Researcher: What surface of the target does this binder have to cover? The target is a RelE/ParE family toxin from Spirosomataceae, the toxin half of a toxin-antitoxin pair, and the binder is a small helical protein. The sequences are these.
Target: MGGRKIIVRQSVADSIAGIAWFIESKGLVKTAEKFSDSVYDFLEKLGQPLREYNVCRDPDRALLGYKCVVFKKKYTIVFIESTDELLICEFIPSKLIYW
Starting binder: NNLTPDEQLDRISGQIAIFMLVQNAYNAYVAANGEDLKAEVAAKRDEVIRHLQRLPPGGDWSPVLAAFLRFIRFFPPDEQERYLGLFLRVVDDQ

Modeller: It covers a greasy strip edged with positive charge. Target helix residues I19, F22, I23 and F35 supply much of the grease, with strand residues Y75 and P93 beside them. Lysines K26, K34, K72, K74 and K95 lie around it. The binder's helix 1 does most of the covering: L9 and I16 pack into the greasy part, while D6 forms a salt bridge with target K72. Every structure and outcome here is computed; none of these binders has been made or tested, so any effect on binding is a prediction.

Researcher: The first round makes two edits in helix 1, D6E and F19W. Does this variant weaken or strengthen the association of the binder with the target?

Modeller: It weakens it, by a large predicted margin, so the starting design stays the current lead. D6 holds target K72 through a salt bridge, and E6 makes no steady contact, although it carries the same charge. W19 still packs on target W21 and F22, as F19 does, and adds G18. The lost salt bridge may explain the drop, but the two edits come together, so the wider W19 can't be cleared.

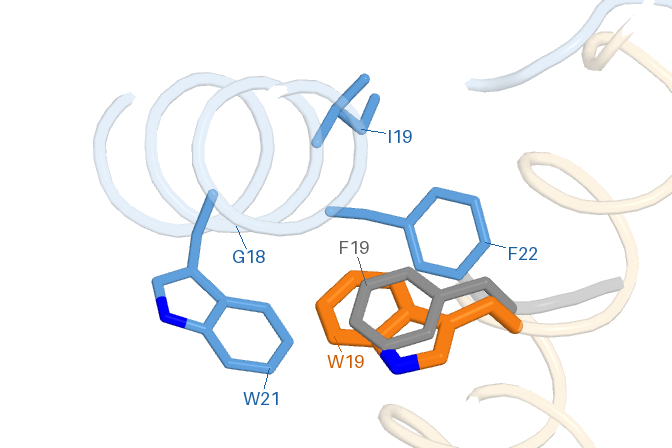
Close-up of F19W, with the old side chain gray, the new one orange and target residues G18, I19, W21 and F22 blue. Each close-up shows one of several predicted models, with close polar atoms joined by dashes; the discussion ignores those that don't recur across predictions.

Researcher: Next come L9F and I12W in helix 1, with P63E in helix 3. Would these edits likely compromise the hold of the binder on the target?

Modeller: Yes, badly, according to the prediction, and the lead is unchanged. In the lead, L9 packs on target I23, T31 and F35, I12 on K26, and P63 on F22. The variant has no dependable predicted placement, so there are no new contacts to read. Two larger aromatics and a charge facing greasy F22 are all plausible causes, and this round can't separate them.

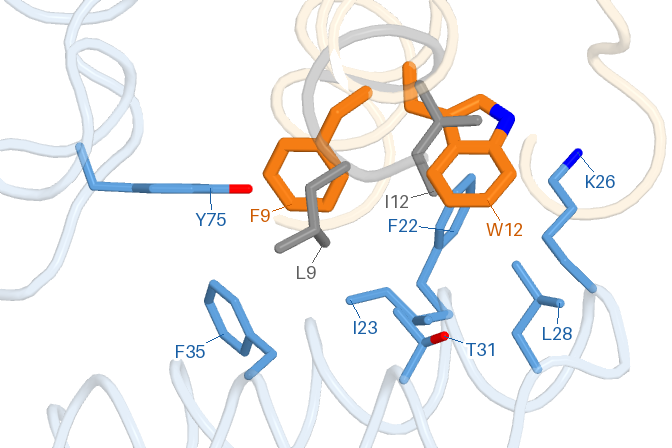
Close-up of L9F and I12W, with target residues F22, I23, K26, L28, T31, F35 and Y75.

Researcher: Then Q8E, S13Y and M20A, all in helix 1. Is binding to the target preserved, improved, or reduced following these edits?

Modeller: Improved, in the prediction, and the triple variant becomes the current lead. S13 only packs on target K74. Y13 packs on K74, Y75, P93 and K95, and its side chain hydrogen-bonds to the backbone of K74, S94 and K95. E8 keeps what Q8 has: packing on L28 and a hydrogen bond to T31. A20 gives up M20's contact with S15 but still packs on I19 and P93. Y13 brings the largest change in contacts, probably because it is both aromatic and polar, though the gain belongs to the trio.

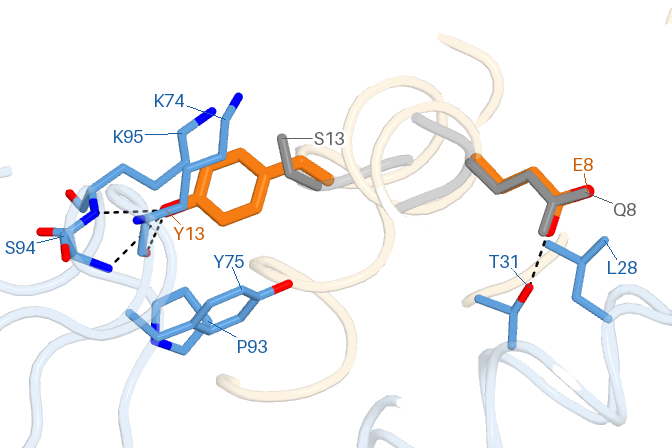
Close-up of S13Y and Q8E, with target residues L28, T31, K74, Y75, P93, S94 and K95.

Researcher: Now a single edit in the middle of helix 1, I16E. Does the I16E variant weaken or strengthen the association of the binder with the target?

Modeller: It weakens it greatly, as predicted, and the lead stays. I16 packs on target I19, F22, I23 and Y75, a mostly greasy set. With E16 the prediction no longer settles on a trustworthy pose. Nothing else changes, so the loss is down to this edit, and the likely reason is that a charged side chain is poorly suited to greasy surroundings.

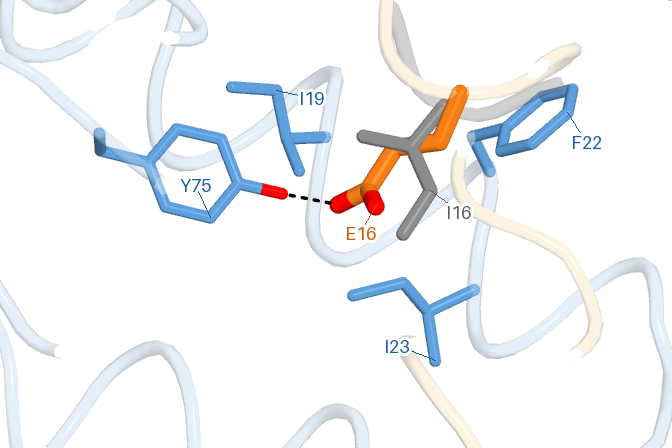
Close-up of I16E, with target residues I19, F22, I23 and Y75.

Researcher: The next round works away from helix 1: A39E in helix 2 and D93N in helix 4. Would this pair likely compromise the hold of the binder on the target?

Modeller: Unlikely; the predicted hold stays about the same, and the pair isn't carried forward. Neither A39 nor D93 has a steady target contact, and neither do E39 and N93. That fits a neutral result, though two small effects could also cancel.

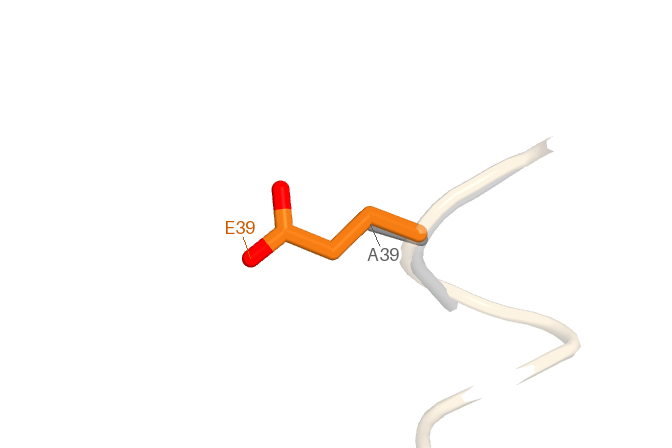
Close-up of A39E, where no target residue is close enough to be drawn.

Researcher: Back to helix 1 for P5S, Q15R and A20K. Is binding preserved, improved, or reduced following these three?

Modeller: Reduced, and by a lot in the prediction, so the lead holds. There, P5 packs on target T31 and K34, Q15 packs on F22 and hydrogen-bonds to K26, and A20 packs on I19 and P93. The variant gives no reliable pose. Two added positive charges near a lysine-rich surface could well repel it, but P5S changes too, and no single edit can be blamed.

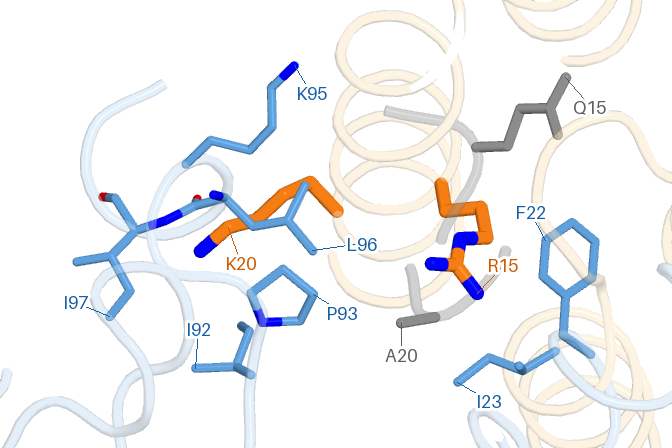
Close-up of A20K and Q15R, the variant laid onto the earlier design's pose, with target residues F22, I23, I92, P93, K95, L96 and I97.

Researcher: Next are Y13F and I16K in helix 1, plus H51Y in helix 2. Does this variant weaken or strengthen the association of the binder with the target?

Modeller: The prediction has it far weaker, and the binder docks differently. The lead is kept. F13 now packs on target I80 and L87, and K16 on S82, so the former contacts of Y13 and I16 are gone. Y51 touches nothing steadily, whereas H51 packs on L96 and W99. K16 would put a charge among greasy residues, and F13 lacks the hydroxyl of Y13; either could help dislodge the binder, but the round doesn't say which does.

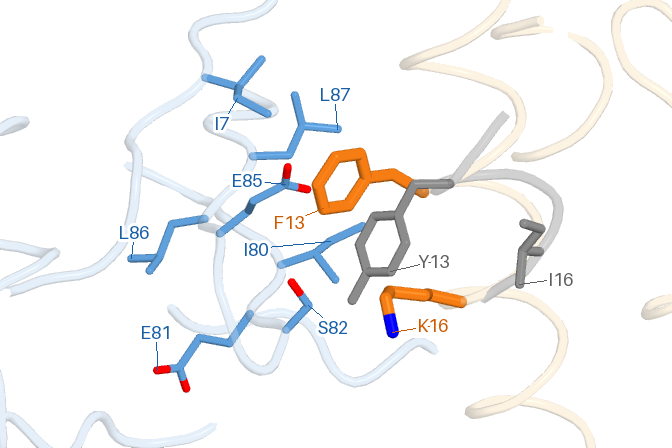
Close-up of Y13F and I16K, the old binder laid onto the new pose, with target residues I7, I80, E81, S82, E85, L86 and L87.

Researcher: A single edit near the start of helix 1 follows, L9W. Would L9W likely compromise the hold of the binder on the target?

Modeller: Yes, severely, by the prediction, and the lead is untouched. L9 packs on target I23, T31 and F35. W9 leaves no pose worth trusting. Since W9 is greasy too, its size is the likelier problem: the space that suits leucine may be too small for it.

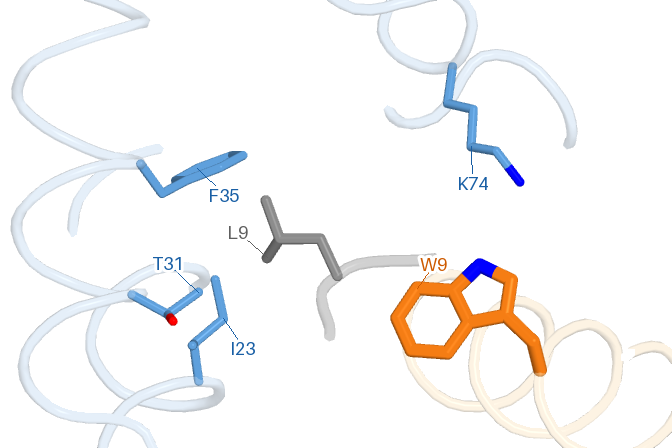
Close-up of L9W, the variant laid onto the earlier design's pose, with target residues I23, T31, F35 and K74.

Researcher: What about D6S, L9V and D10E together, all in helix 1? Is binding preserved, improved, or reduced?

Modeller: Reduced, with a large predicted drop, and the lead remains. D6 has its salt bridge with target K72, L9 its packing on I23, T31 and F35, and D10 only a glancing contact with K74. The variant has no confident placement. S6 can't carry the charge that a salt bridge needs, and V9 is smaller than L9, so either may contribute. D10E keeps its charge, but nothing here clears it.

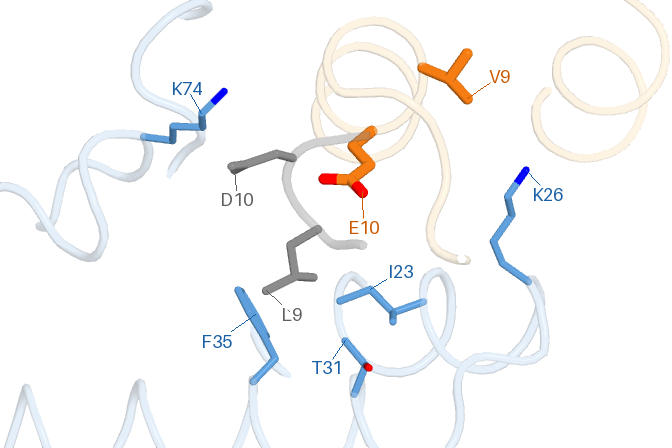
Close-up of L9V and D10E, the variant laid onto the earlier design's pose, with target residues I23, K26, T31, F35 and K74.

Researcher: P5F and I16R are next, again in helix 1. Does the pair weaken or strengthen the association of the binder with the target?

Modeller: It weakens it a great deal, as modelled, and the lead stands. P5 packs on target T31 and K34; I16 packs on I19, F22, I23 and Y75. Their replacements yield no settled pose. R16 puts a positive charge where the target is largely greasy, which is a likely cause, but P5F is not excluded.

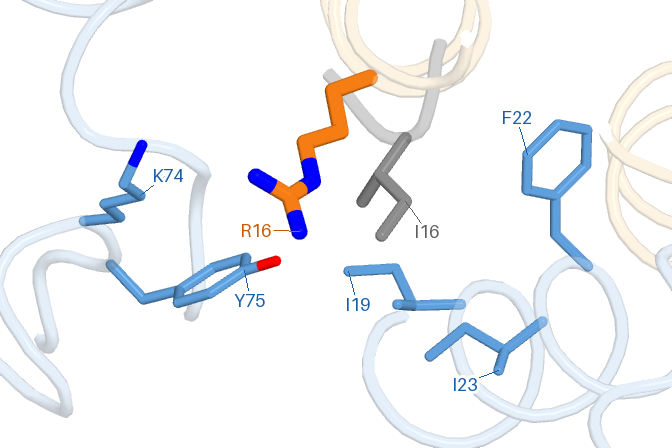
Close-up of I16R, the variant laid onto the earlier design's pose, with target residues I19, F22, I23, K74 and Y75.

Researcher: Now D10K by itself, in helix 1. Would D10K likely compromise the hold of the binder on the target?

Modeller: Yes, and the predicted loss is large; the lead is retained. D10 only grazes target K74, so the contact itself looks minor. Even so, K10 leaves the prediction without a firm pose. The edit swaps a negative charge for a positive one beside a lysine, so repulsion is a reasonable inference.

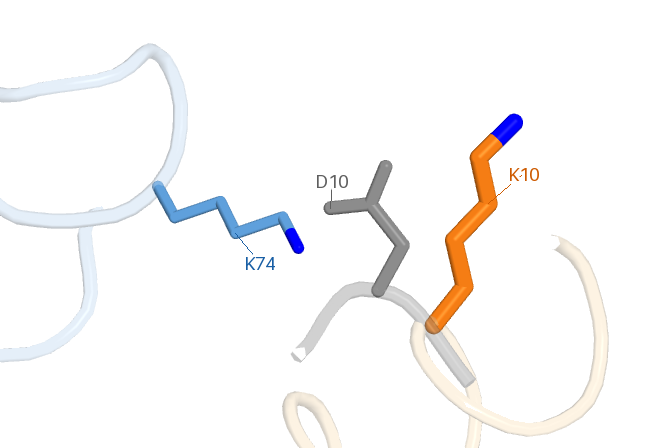
Close-up of D10K, with target residue K74.

Researcher: Then A20W in helix 1 with Y83L in helix 4. Is binding to the target preserved, improved, or reduced following these edits?

Modeller: Reduced, heavily, in the prediction, so A20 and Y83 stay in the lead. Yet W20 gains contacts: it packs on target I19, F91, I92, P93 and L96 and hydrogen-bonds to S15 and the backbone of F91. Meanwhile, binder L21 loses its packing on L96 and N24 its hydrogen bond to S15. Tryptophan's bulk may disturb these neighbours, but the contacts don't fully explain so large a loss. Residue 83 has no steady target contact before or after.

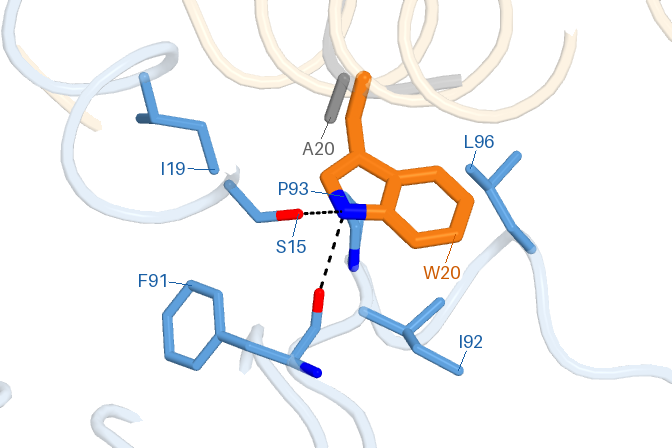
Close-up of A20W, with target residues S15, I19, F91, I92, P93 and L96.

Researcher: D93N returns, this time without A39E. Does the D93N variant weaken or strengthen the association of the binder with the target?

Modeller: It strengthens it, in the prediction, and the lead now carries N93. D93 makes no steady contact, and N93 just brushes target K95. So slight a touch doesn't explain the gain. Beside A39E the same edit comes out neutral; A39E may offset it, but that is unproven, so the benefit deserves some caution.

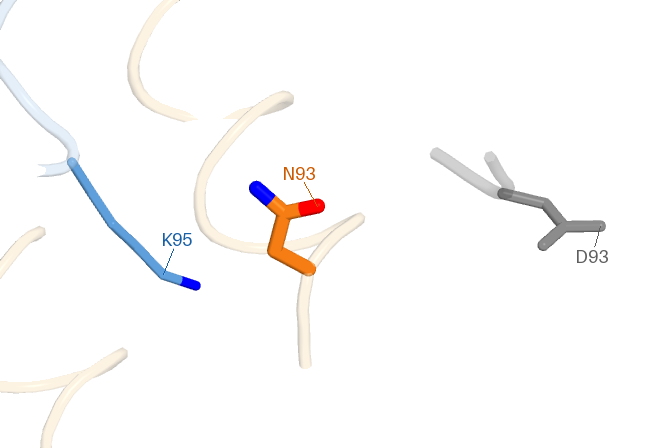
Close-up of D93N, the old binder laid onto the new pose, with target residue K95.

Researcher: The next round pairs L37R, in a loop, with Y83L in helix 4. Would the pair likely compromise the hold of the binder on the target?

Modeller: Unlikely; the predicted hold tightens, and both edits join the current lead. Neither position has a steady target contact before or after, so the interface offers no reason. The improvement can't be divided between them. It does make Y83L a less likely culprit in the A20W round.

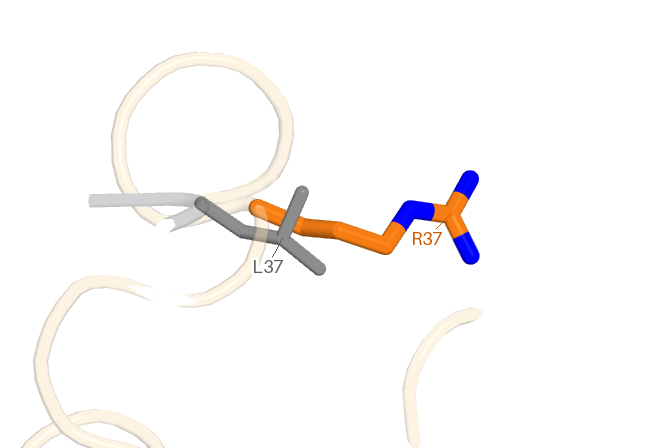
Close-up of L37R, where no target residue is close enough to be drawn.

Researcher: What if Y13 becomes glutamine, as the lone edit Y13Q in helix 1? Is binding preserved, improved, or reduced?

Modeller: Reduced, with a large predicted loss, and Y13 stays in the lead. Y13 packs on target K74, Y75, P93 and K95 and hydrogen-bonds to the backbone of K74, S94 and K95. Q13 packs only on K74 and Y75, with a hydrogen bond to Y75. Binder Q53 also loses its contacts with F22 and K26. Glutamine is polar but has no aromatic ring, so polarity alone seems not to be enough here.

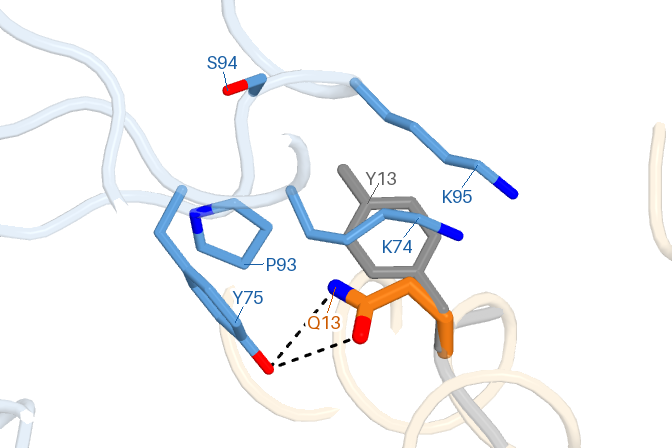
Close-up of Y13Q, with target residues K74, Y75, P93, S94 and K95.

Researcher: Helix 1 again, with E8Q, A20Y and N24Q. Does this variant weaken or strengthen the association of the binder with the target?

Modeller: It does neither, by the prediction, and the lead is unchanged. Q8 matches E8 contact for contact, on target L28 and T31. Y20 reaches well beyond A20, packing on S15, F91, I92, P93 and L96 and hydrogen-bonding to the backbone of F91. Q24, like N24, merely skims S15. The extra contacts bring no net predicted gain, perhaps because costs elsewhere cancel them; I12, for one, loses its packing on I23.

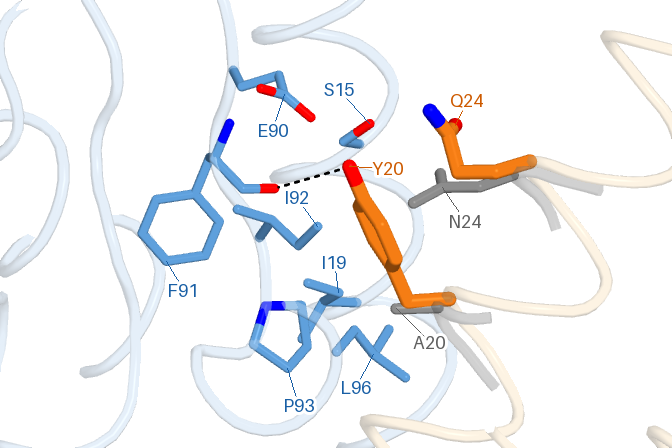
Close-up of A20Y and N24Q, with target residues S15, I19, E90, F91, I92, P93 and L96.

Researcher: Next, D6Y in helix 1 and L86Y in helix 4. Would these edits likely compromise the hold of the binder on the target?

Modeller: Yes, strongly, in the prediction, and the lead keeps D6 and L86. Y6 still packs on target K72, but the salt bridge is gone, since tyrosine lacks aspartate's negative charge. L86 packs on L96, and Y86 finds no steady partner. Q15 gains a hydrogen bond to K26, evidently not enough to compensate. Either edit could be behind the loss.

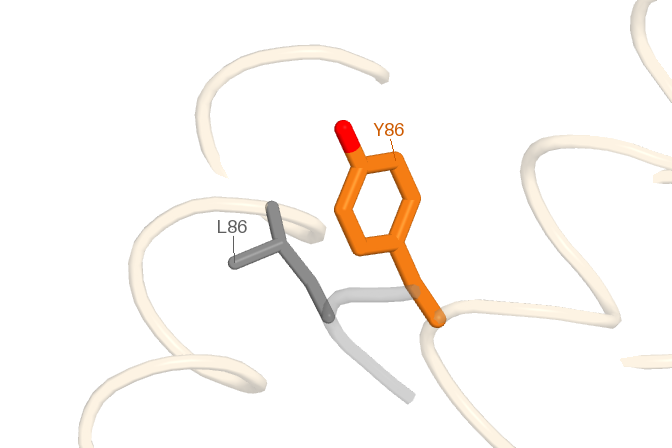
Close-up of L86Y, the old binder laid onto the new pose, where no target residue is close enough to be drawn.

Researcher: And H51R in helix 2, L55M in a loop and R70E in helix 3? Is binding preserved, improved, or reduced?

Modeller: Preserved, in the prediction, with no reason to replace the lead. Residues 51 and 70 have no steady target contact with either side chain. Position 55 hydrogen-bonds to target K26 through its own backbone, and M55 keeps that bond, as expected when only the side chain changes.

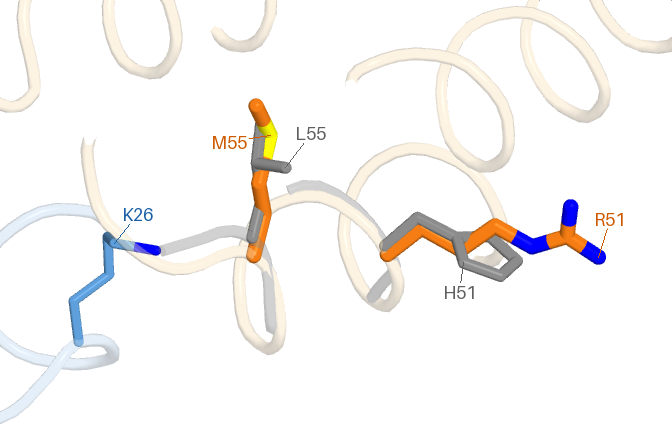
Close-up of L55M and H51R, with target residue K26.

Researcher: Which design stands as the overall best, then?

Modeller: The lead that carries Q8E, S13Y, M20A, D93N, L37R and Y83L. It is predicted to bind far better than the starting design, with a confident interface.
Final binder: NNLTPDEELDRIYGQIAIFALVQNAYNAYVAANGEDRKAEVAAKRDEVIRHLQRLPPGGDWSPVLAAFLRFIRFFPPDEQERLLGLFLRVVDNQ

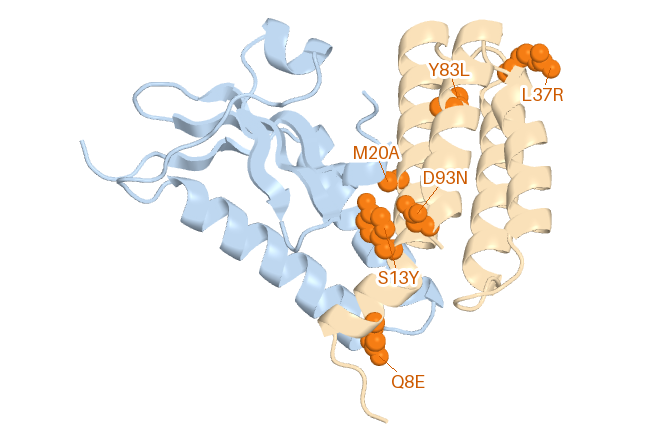
The whole final complex, with the target pale blue, the binder pale orange and the side chains that differ from the start as orange spheres.

Researcher: So what does this target want from a binder?

Modeller: The predictions favor a helix 1 that matches grease to grease and keeps negative charge near the lysines. Position 16 needs a greasy side chain such as isoleucine against target I19, F22, I23 and Y75: glutamate fails alone, and lysine and arginine fail in company. Position 9 favors leucine. Tryptophan alone is predicted to be much worse, while phenylalanine and valine appear only in losing combinations.

Researcher: And the polar positions?

Modeller: Position 13 favors tyrosine, which joins aromatic packing to hydrogen bonds with the target's backbone; glutamine alone loses heavily, and phenylalanine fails alongside other edits. Position 6 favors aspartate for its salt bridge with K72. Glutamate, serine and tyrosine all do badly there, though never alone. At position 10, avoid lysine beside K74. Position 8 accepts glutamate or glutamine with the same contacts.

Researcher: What about size, and the residues away from the interface?

Modeller: At position 20, small alanine serves well. Tyrosine looks tolerable, while tryptophan and lysine sit in variants predicted to be far worse, so more contact is no guarantee of a better design. Away from the interface, D93N and the pair L37R and Y83L are favored for reasons the contacts don't show, so they are weaker lessons to carry to another binder.